# Design review: a minibinder against a Dabb family protein

The target, a Dabb family protein from a Candidatus Manganitrophaceae bacterium: MLKHIVIWQLKEAVEDRSYSENAHVLRETLESLVGKIPGLLKIEVGFDENAKDPDVVLYSELESWEALSVYKEHPDHQAVIPLVKTLCTARRVVDYEV

The starting minibinder, 93 residues long: QRPFYLFRTPEGRIMAVIPFRASARTSRRRIRRILRRRILRALRRAARRNGGKEEADFLVAPDYRDDAIAAARSAGATARRNPNGTITITRRR

The two are predicted to dock like this:
Amino acid sequence: MLKHIVIWQLKEAVEDRSYSENAHVLRETLESLVGKIPGLLKIEVGFDENAKDPDVVLYSELESWEALSVYKEHPDHQAVIPLVKTLCTARRVVDYEV
Amino acid sequence: QRPFYLFRTPEGRIMAVIPFRASARTSRRRIRRILRRRILRALRRAARRNGGKEEADFLVAPDYRDDAIAAARSAGATARRNPNGTITITRRR
């Protein structure tokens, strides 16, 4: 089993949306991938709802390193990338096998 | 939960996210009716930020991507699937 963990900073909120609202949009969009991508076992998006400008974490579990490659190239994952680039910066990733 | 969210991308385009989920019992016709209404509202809102142009790149859950295309076209809009999986929908005035 592979743990795929990503952390982002949210960009400064503009217009009529807060950091919290943008974090919720990210969660809803990313968690919609569950059950759609072969080898993706779990996906969970978290953030501190009490923080003013929280960082956002994606915690995911994949079957293997091969499943991670499938996930990264999957059209449904690719479709979310423009939203992530719009709302987020400072991407950091940790991948490890258990 | 809002029926849609609008964002301006770094490239200056308008992106619309429709956070729609249907129960397993919801008919395809009802799904398309809901999506049609939300798409049209999002396009009108986008025009306010886009010099009057009713155009946006739409992100919907994968299960509803074909439904969103069909819903847009039934309303007289053009819908083009982009390489990155988003859908550009444009409505002519």
């Amino acid at each position: 089993m592979l743990k795929h963990i990503v952390i982002w900073q949210l960009k400064e909120a503009v217009e009529d949306r807060s950091y919290s609202e943008n974090a919720h949009v990210l969660r809803e969009t990313l968690e919609s991938l569950v059950g759609k991508i072969p080898g993706l076992l779990k996906i969970e998006v978290g953030f501190d709802e009490n923080a003013k400008d929280p960082d956002v974490v994606l915690y995911s579990e994949l079957e293997s390193w091969e499943a991670l490659s499938v996930y990264k190239e999957h059209p449904d994952h690719q479709a979310v990338i423009p939203l992530v680039k719009t709302l987020c910066t400072a991407r950091r990733v940790v991948d490890y096998e258990v | 939960q809002r029926p849609f969210y609008l964002f301006r991308t770094p490239e200056g385009r308008i992106m619309a996210v429709i956070p729609f989920r249907a129960s397993a019992r919801t008919s395809r016709r009802r799904i398309r009716r809901i999506l049609r209404r939300r798409i049209l509202r999002a396009l009108r809102r986008a025009a306010r930020r886009n010099g009057g142009k009713e155009e946006a790149d739409f992100l919907v859950a994968p299960d509803y991507r074909d439904d969103a295309i069909a819903a847009a076209r039934s309303a007289g809009a053009t819908a083009r699937r982009n390489p990155n999986g988003t859908i550009t929908i444009t409505r002519r005035r």

The site is mostly helical. Target residues Val25, Ala79, Pro82, Leu83 and Leu87 form a nonpolar patch, bordered by charged residues including Glu15, Arg17, Glu21, Glu28, Lys36 and Asp76. The starting binder covers the patch with Tyr5, Phe7, Met15, Val17 and Leu59, all on strands, while its Arg2, Arg49, Asp63 and Arg65 form salt bridges with the border.

Every structure and binding outcome described here is a computational prediction, not a measurement. Each candidate makes one mutation in the binder and is compared with the baseline, the best design up to that point.

## 1. Candidate p.Thr86Phe

The mutation p.Thr86Phe, on the binder's fifth strand, is predicted to be harmless but brings no advantage. The threonine only grazes target Ala79, whereas phenylalanine rests against it, and binder Asn84 gains a contact with target Gln78. The extra packing apparently adds little, and the starting design remains the baseline.

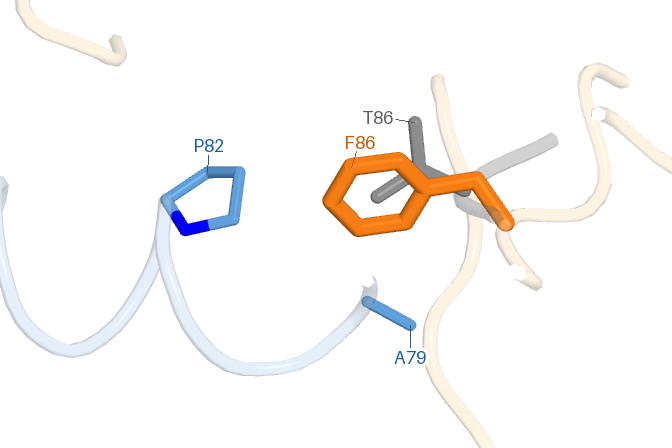
Close-up of p.Thr86Phe, with the old side chain in gray, the new one in orange, and target Ala79 and Pro82 in blue. Here and below, any dashes link polar atoms that lie close in one sampled model; the text goes by what most predictions agree on, which may be fewer bonds.

## 2. Candidate p.Pro83Glu

With p.Pro83Glu, in a binder loop, predicted binding is about the same. Neither proline nor glutamate keeps up a contact with the target, although the neighboring binder Asn84 again picks up target Gln78. The loop seems to tolerate both a new charge and the loss of proline's rigid ring. The mutation is not kept.

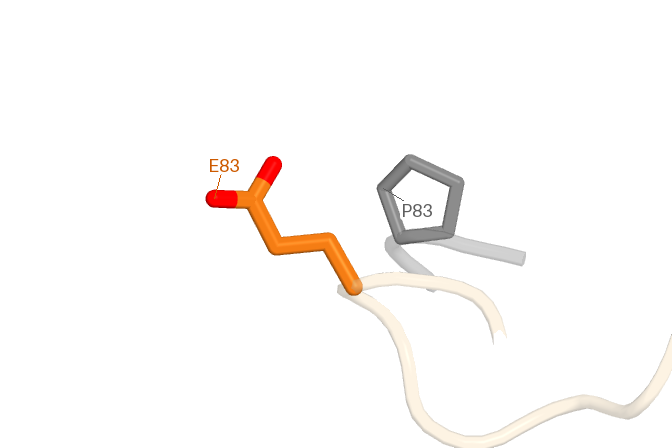
Close-up of p.Pro83Glu, with no target residue near enough to be drawn.

## 3. Candidate p.Met15His

Predicted affinity decreases sharply with p.Met15His, on the binder's second strand. Methionine lies against target Pro82 and Leu83, in the nonpolar patch. The histidine variant cannot be placed reliably on the target, so its contacts are unknown. A plausible inference is that a polar ring suits this surface poorly, since neither target side chain can hydrogen-bond to its nitrogens. The baseline is unchanged.

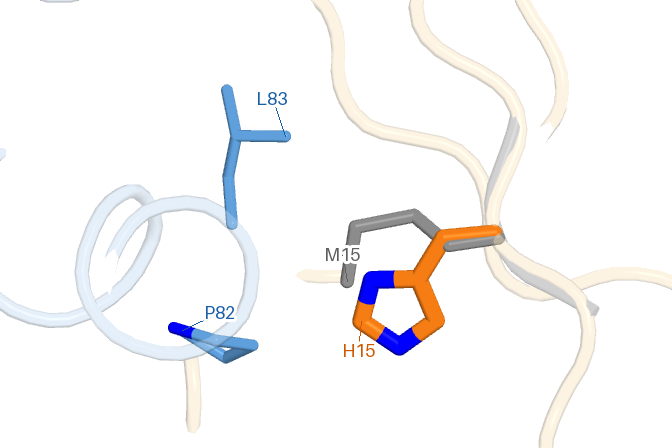
The p.Met15His variant laid onto the baseline's pose, beside target Pro82 and Leu83.

## 4. Candidate p.Met15Leu

At the same position, p.Met15Leu makes predicted binding much stronger. Leucine touches the same target residues as methionine, Pro82 and Leu83. Elsewhere, binder Phe7 gains contacts with target Val14 and Glu15, and binder Pro62 with target Ser32.

Because the direct partners stay the same, the gain may come from fit. Leucine is nonpolar like methionine, but branched and less flexible, and may seat the strand more snugly. Together with the histidine result, this suggests that both hydrophobicity and shape matter here. This candidate becomes the baseline.

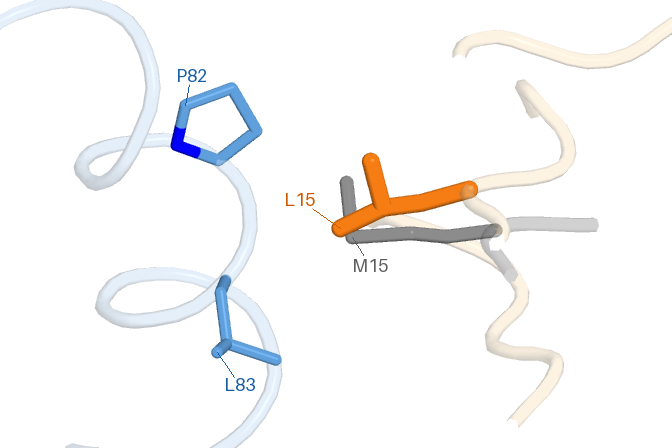
The mutation p.Met15Leu, shown with target Pro82 and Leu83.

## 5. Candidate p.Thr9Leu

On the binder's first strand, p.Thr9Leu is predicted to be very harmful. Threonine only brushes target Pro82 and Thr86. Leucine settles against target Pro82, but binder Leu15 loses its contact with that residue, and binder Pro10 comes away from target Lys85 and Thr86. The larger side chain appears to win its place by displacing its neighbors, so the baseline keeps threonine.

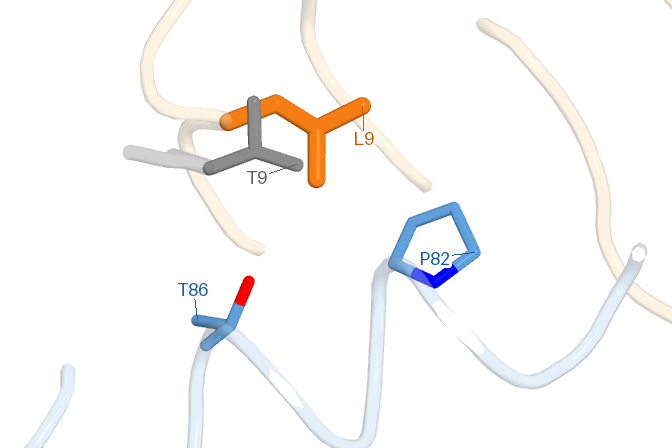
Target Pro82 and Thr86 alongside the binder's p.Thr9Leu.

## 6. Candidate p.Val17His

The modelled interaction gets much weaker with p.Val17His, on the binder's second strand. Valine sits against target Leu83, while histidine gives up that contact and only skims target Val25 and Thr29. Binder Phe7 also loses its packing with target Val14, Glu15 and Val25. A bulkier, polar ring probably fits badly in this nonpolar space and disturbs the packing around it. Valine stays.

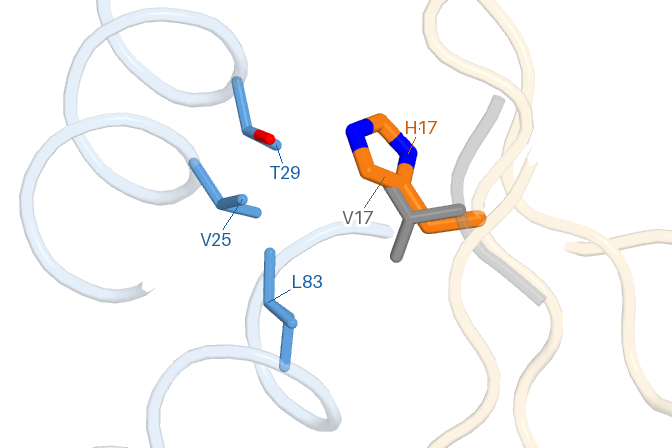
Close-up of p.Val17His with target Val25, Thr29 and Leu83.

## 7. Candidate p.Leu59Lys

With p.Leu59Lys, on the binder's third strand, predicted binding is far weaker. Leucine contacts target Thr29, Ala79 and Leu83, spanning both helical stretches of the site. No dependable binding arrangement emerges for the lysine variant, so there are no new contacts to compare. The likely difficulty is the cost of burying a charge among uncharged side chains. The baseline retains leucine.

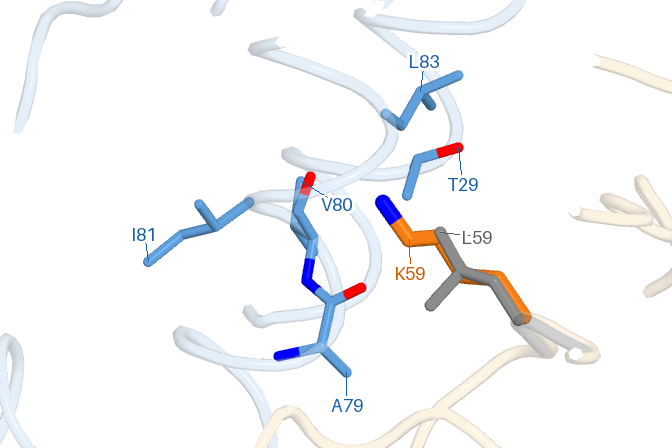
The p.Leu59Lys variant laid onto the baseline's pose, with target Thr29, Ala79, Val80, Ile81 and Leu83.

## 8. Candidate p.Arg49Met

Predicted affinity decreases with p.Arg49Met, in the binder's first helix. Arginine forms a salt bridge with target Glu15, whereas uncharged methionine finds no lasting partner. Binder Arg8 also loses a backbone hydrogen bond to that glutamate, and binder Phe7 loses target Val14 and Glu15.

A new salt bridge from binder Arg2 to target Asp16 does not make up the difference. The original charge pair may help hold this target loop against the binder, and the mutation is dropped.

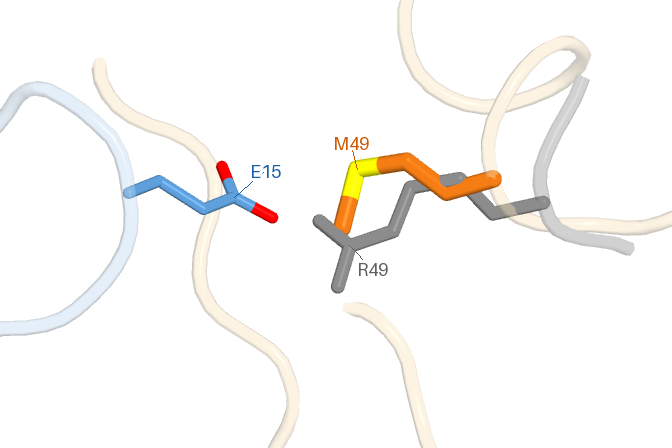
The mutation p.Arg49Met, shown with target Glu15.

## 9. Candidate p.Tyr5Arg

The first-strand mutation p.Tyr5Arg is predicted to be strongly harmful. Tyrosine lies against target Arg17, Glu21 and Val25, where its broad ring can cover both valine and the carbon portions of the charged side chains. With arginine, the binder's placement is too uncertain to read contacts from. Losing the ring and adding a positive charge near target Arg17 are both plausible causes. The baseline stands.

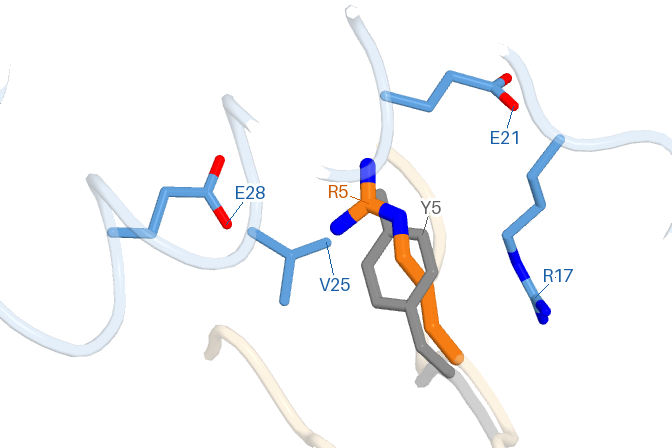
Close-up of p.Tyr5Arg with target Arg17, Glu21, Val25 and Glu28.

## 10. Candidate p.Gln1Arg

At the binder's N-terminus, p.Gln1Arg leaves predicted affinity essentially unchanged. Glutamine hydrogen-bonds to target Glu28. Arginine could in principle pair with that glutamate, but it makes no persistent target contact. The hydrogen bond therefore seems to be worth little, as is common at chain ends where water competes for polar groups. The mutation is not carried forward.

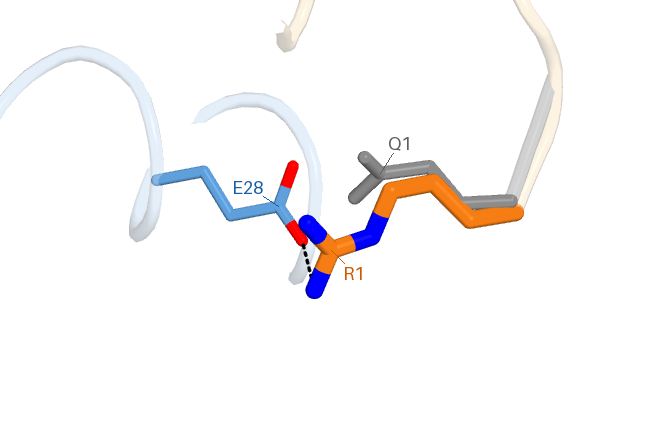
Target Glu28 alongside the binder's p.Gln1Arg.

## 11. Candidate p.Pro19Leu

In the loop after the binder's second strand, p.Pro19Leu is predicted to be helpful. Proline hardly reaches target Glu28, while leucine packs against both that residue and target Val25. Binder Arg2 also gains a salt bridge with target Asp16.

In exchange, binder Tyr5 loses its contact with target Arg17, and binder Phe7 loses target Val14 and Glu15. Fuller coverage of the nonpolar surface at target Val25 probably helps outweigh these losses. This candidate becomes the baseline, which now carries both p.Met15Leu and p.Pro19Leu.

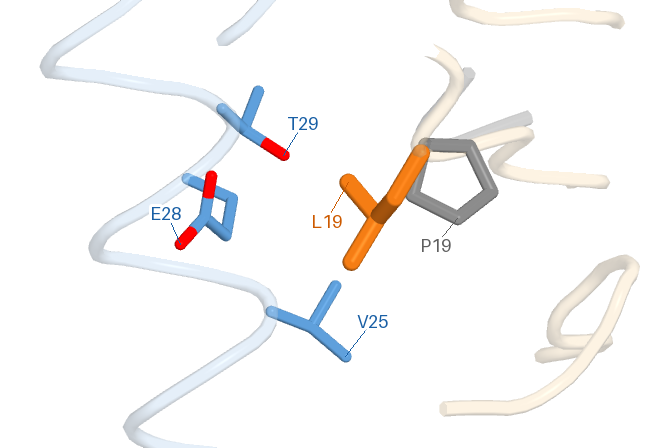
The mutation p.Pro19Leu, shown with target Val25, Glu28 and Thr29.

## 12. Candidate p.Thr9Leu

On the updated baseline, p.Thr9Leu again makes predicted binding much weaker. Threonine's glancing contact with target Thr86 gives way to leucine packing against target Pro82. As before, binder Leu15 loses that proline and binder Pro10 loses target Lys85 and Thr86. An added contact between binder Asn84 and target Gln78 does not compensate. The same losses on two backgrounds support crowding as the explanation, and threonine stays.

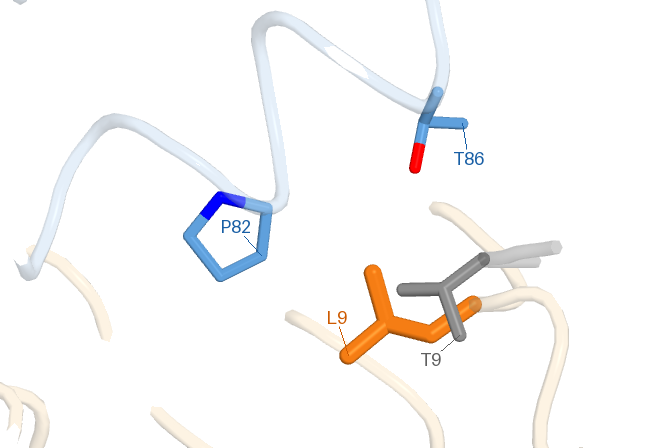
Close-up of p.Thr9Leu with target Pro82 and Thr86.

## 13. Candidate p.Pro10Glu

The modelled interaction gets weaker with p.Pro10Glu, in the loop after the binder's first strand. Proline rests on target Lys85 and Thr86. Glutamate trades this packing for a salt bridge with target Lys11, and binder Leu59 gains target Val80. The charge pair seems to be worth less than proline's fit, or perhaps the stiffness it gives the loop. The baseline keeps proline.

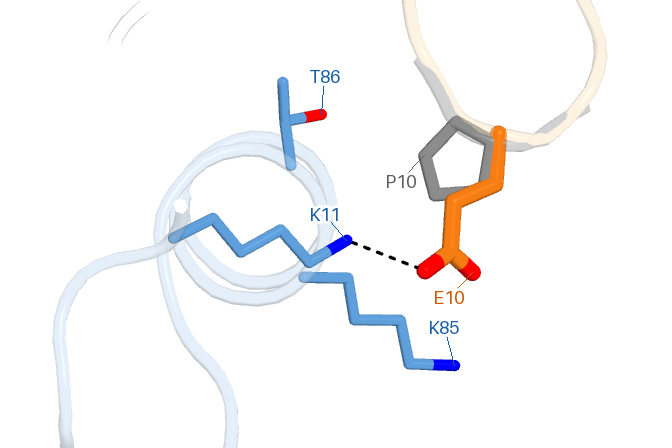
Target Lys11, Lys85 and Thr86 alongside the binder's p.Pro10Glu.

## 14. Candidate p.Arg25Gly

The binder loop mutation p.Arg25Gly is predicted to be harmless, with no clear gain. Neither arginine nor glycine engages the target consistently, which probably explains why removing a long, charged side chain matters so little. The baseline does not change.

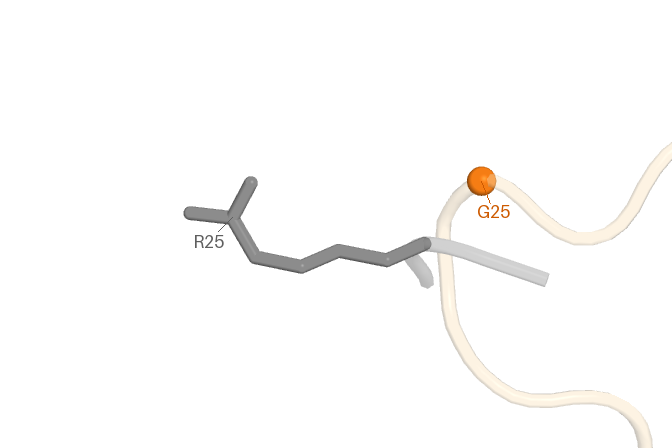
Close-up of p.Arg25Gly, with no target residue within drawing range.

## 15. Candidate p.Lys53Arg

With p.Lys53Arg, in another binder loop, predicted affinity decreases. Both side chains are positive, and neither stays in touch with the target. Elsewhere, binder Arg2 gains a hydrogen bond to the backbone of target Asp16, and binder Tyr5 regains target Arg17. These contacts do not explain the decrease. Lysine is retained.

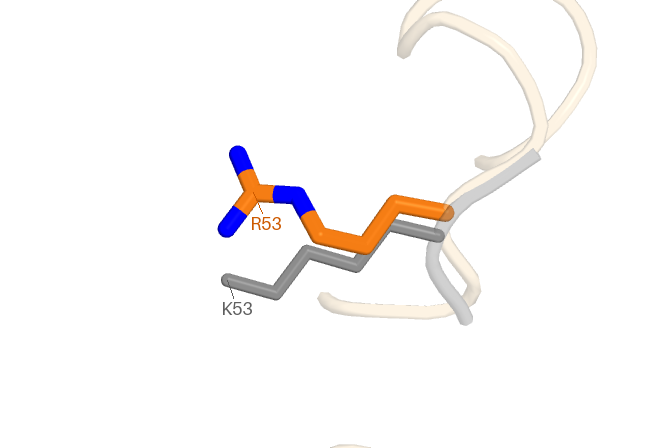
The mutation p.Lys53Arg, with no target residue close enough to show.

## 16. Candidate p.Tyr5Arg

When p.Tyr5Arg is applied to the current baseline, the modelled interaction gets far weaker. Tyrosine's packing with target Glu21 and Val25 disappears, and arginine instead lies against target Arg17, bringing like charges together. Binder Arg49 also ends up near that target arginine, and binder Arg2 loses its salt bridge with target Asp16. This supports the earlier inference of lost packing combined with repulsion. Tyrosine stays.

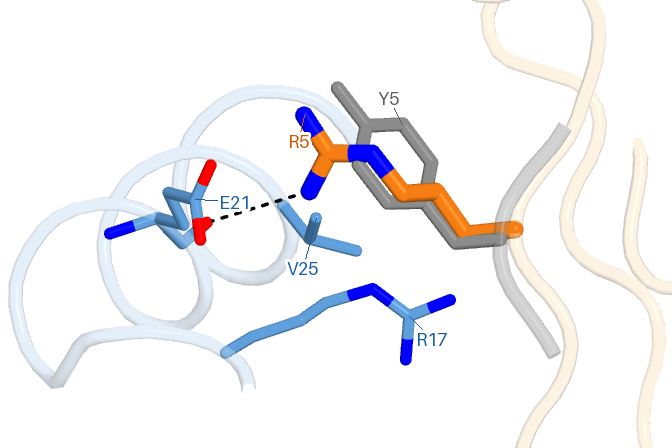
Close-up of p.Tyr5Arg with target Arg17, Glu21 and Val25.

## The resulting design

The best design overall comes from candidate 11: QRPFYLFRTPEGRILAVILFRASARTSRRRIRRILRRRILRALRRAARRNGGKEEADFLVAPDYRDDAIAAARSAGATARRNPNGTITITRRR

It differs from the start by p.Met15Leu and p.Pro19Leu. Its predicted binding is much stronger than that of the starting design, and its interface is modelled with confidence.

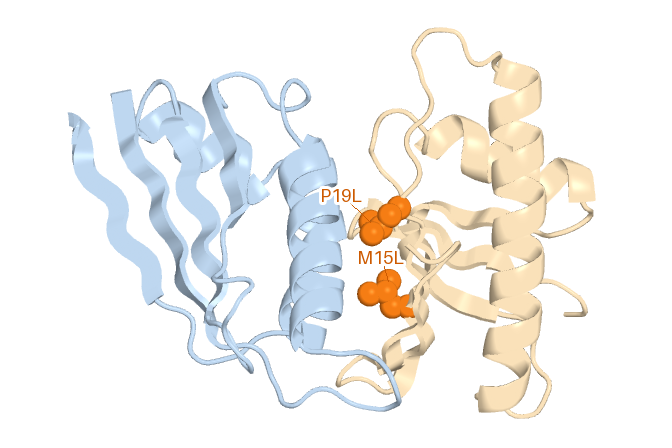
The whole final complex, with the target in pale blue, the binder in pale orange, and the side chains that differ from the start as orange spheres.

## What this target wants from a binder

The predictions favor a closely fitted nonpolar face over target Val25, Ala79, Pro82 and Leu83. On the binder, that means leucine at positions 15, 19 and 59, a compact valine at 17, and an aromatic tyrosine at 5. Binder Pro10 extends the packing to target Lys85 and Thr86, and a small threonine at position 9 appears to leave room for it. Binder Phe7 contacts target Arg17, Val25, Leu83, Thr86 and Leu87, although no candidate tests it directly.

Around that face, the predictions favor keeping binder Arg49 paired with target Glu15. The model also pairs binder Arg2 with target Asp16 and Glu21, binder Asp63 with target Lys36, and binder Arg65 with target Asp76. Backbone hydrogen bonds link binder Leu6 to target Arg17 and binder Asn84 to target Ala79. The individual value of these further interactions is untested.

The predictions disfavor histidine at binder positions 15 and 17 and lysine at 59, which suggests keeping polar groups off the nonpolar patch. They also disfavor a positive charge in place of the ring at 5, leucine's extra bulk at 9, and trading proline's packing at 10 for a salt bridge. An added contact is not enough by itself: the favored mutations improve or extend the nonpolar fit while preserving the packing around target Pro82, Leu83 and Thr86.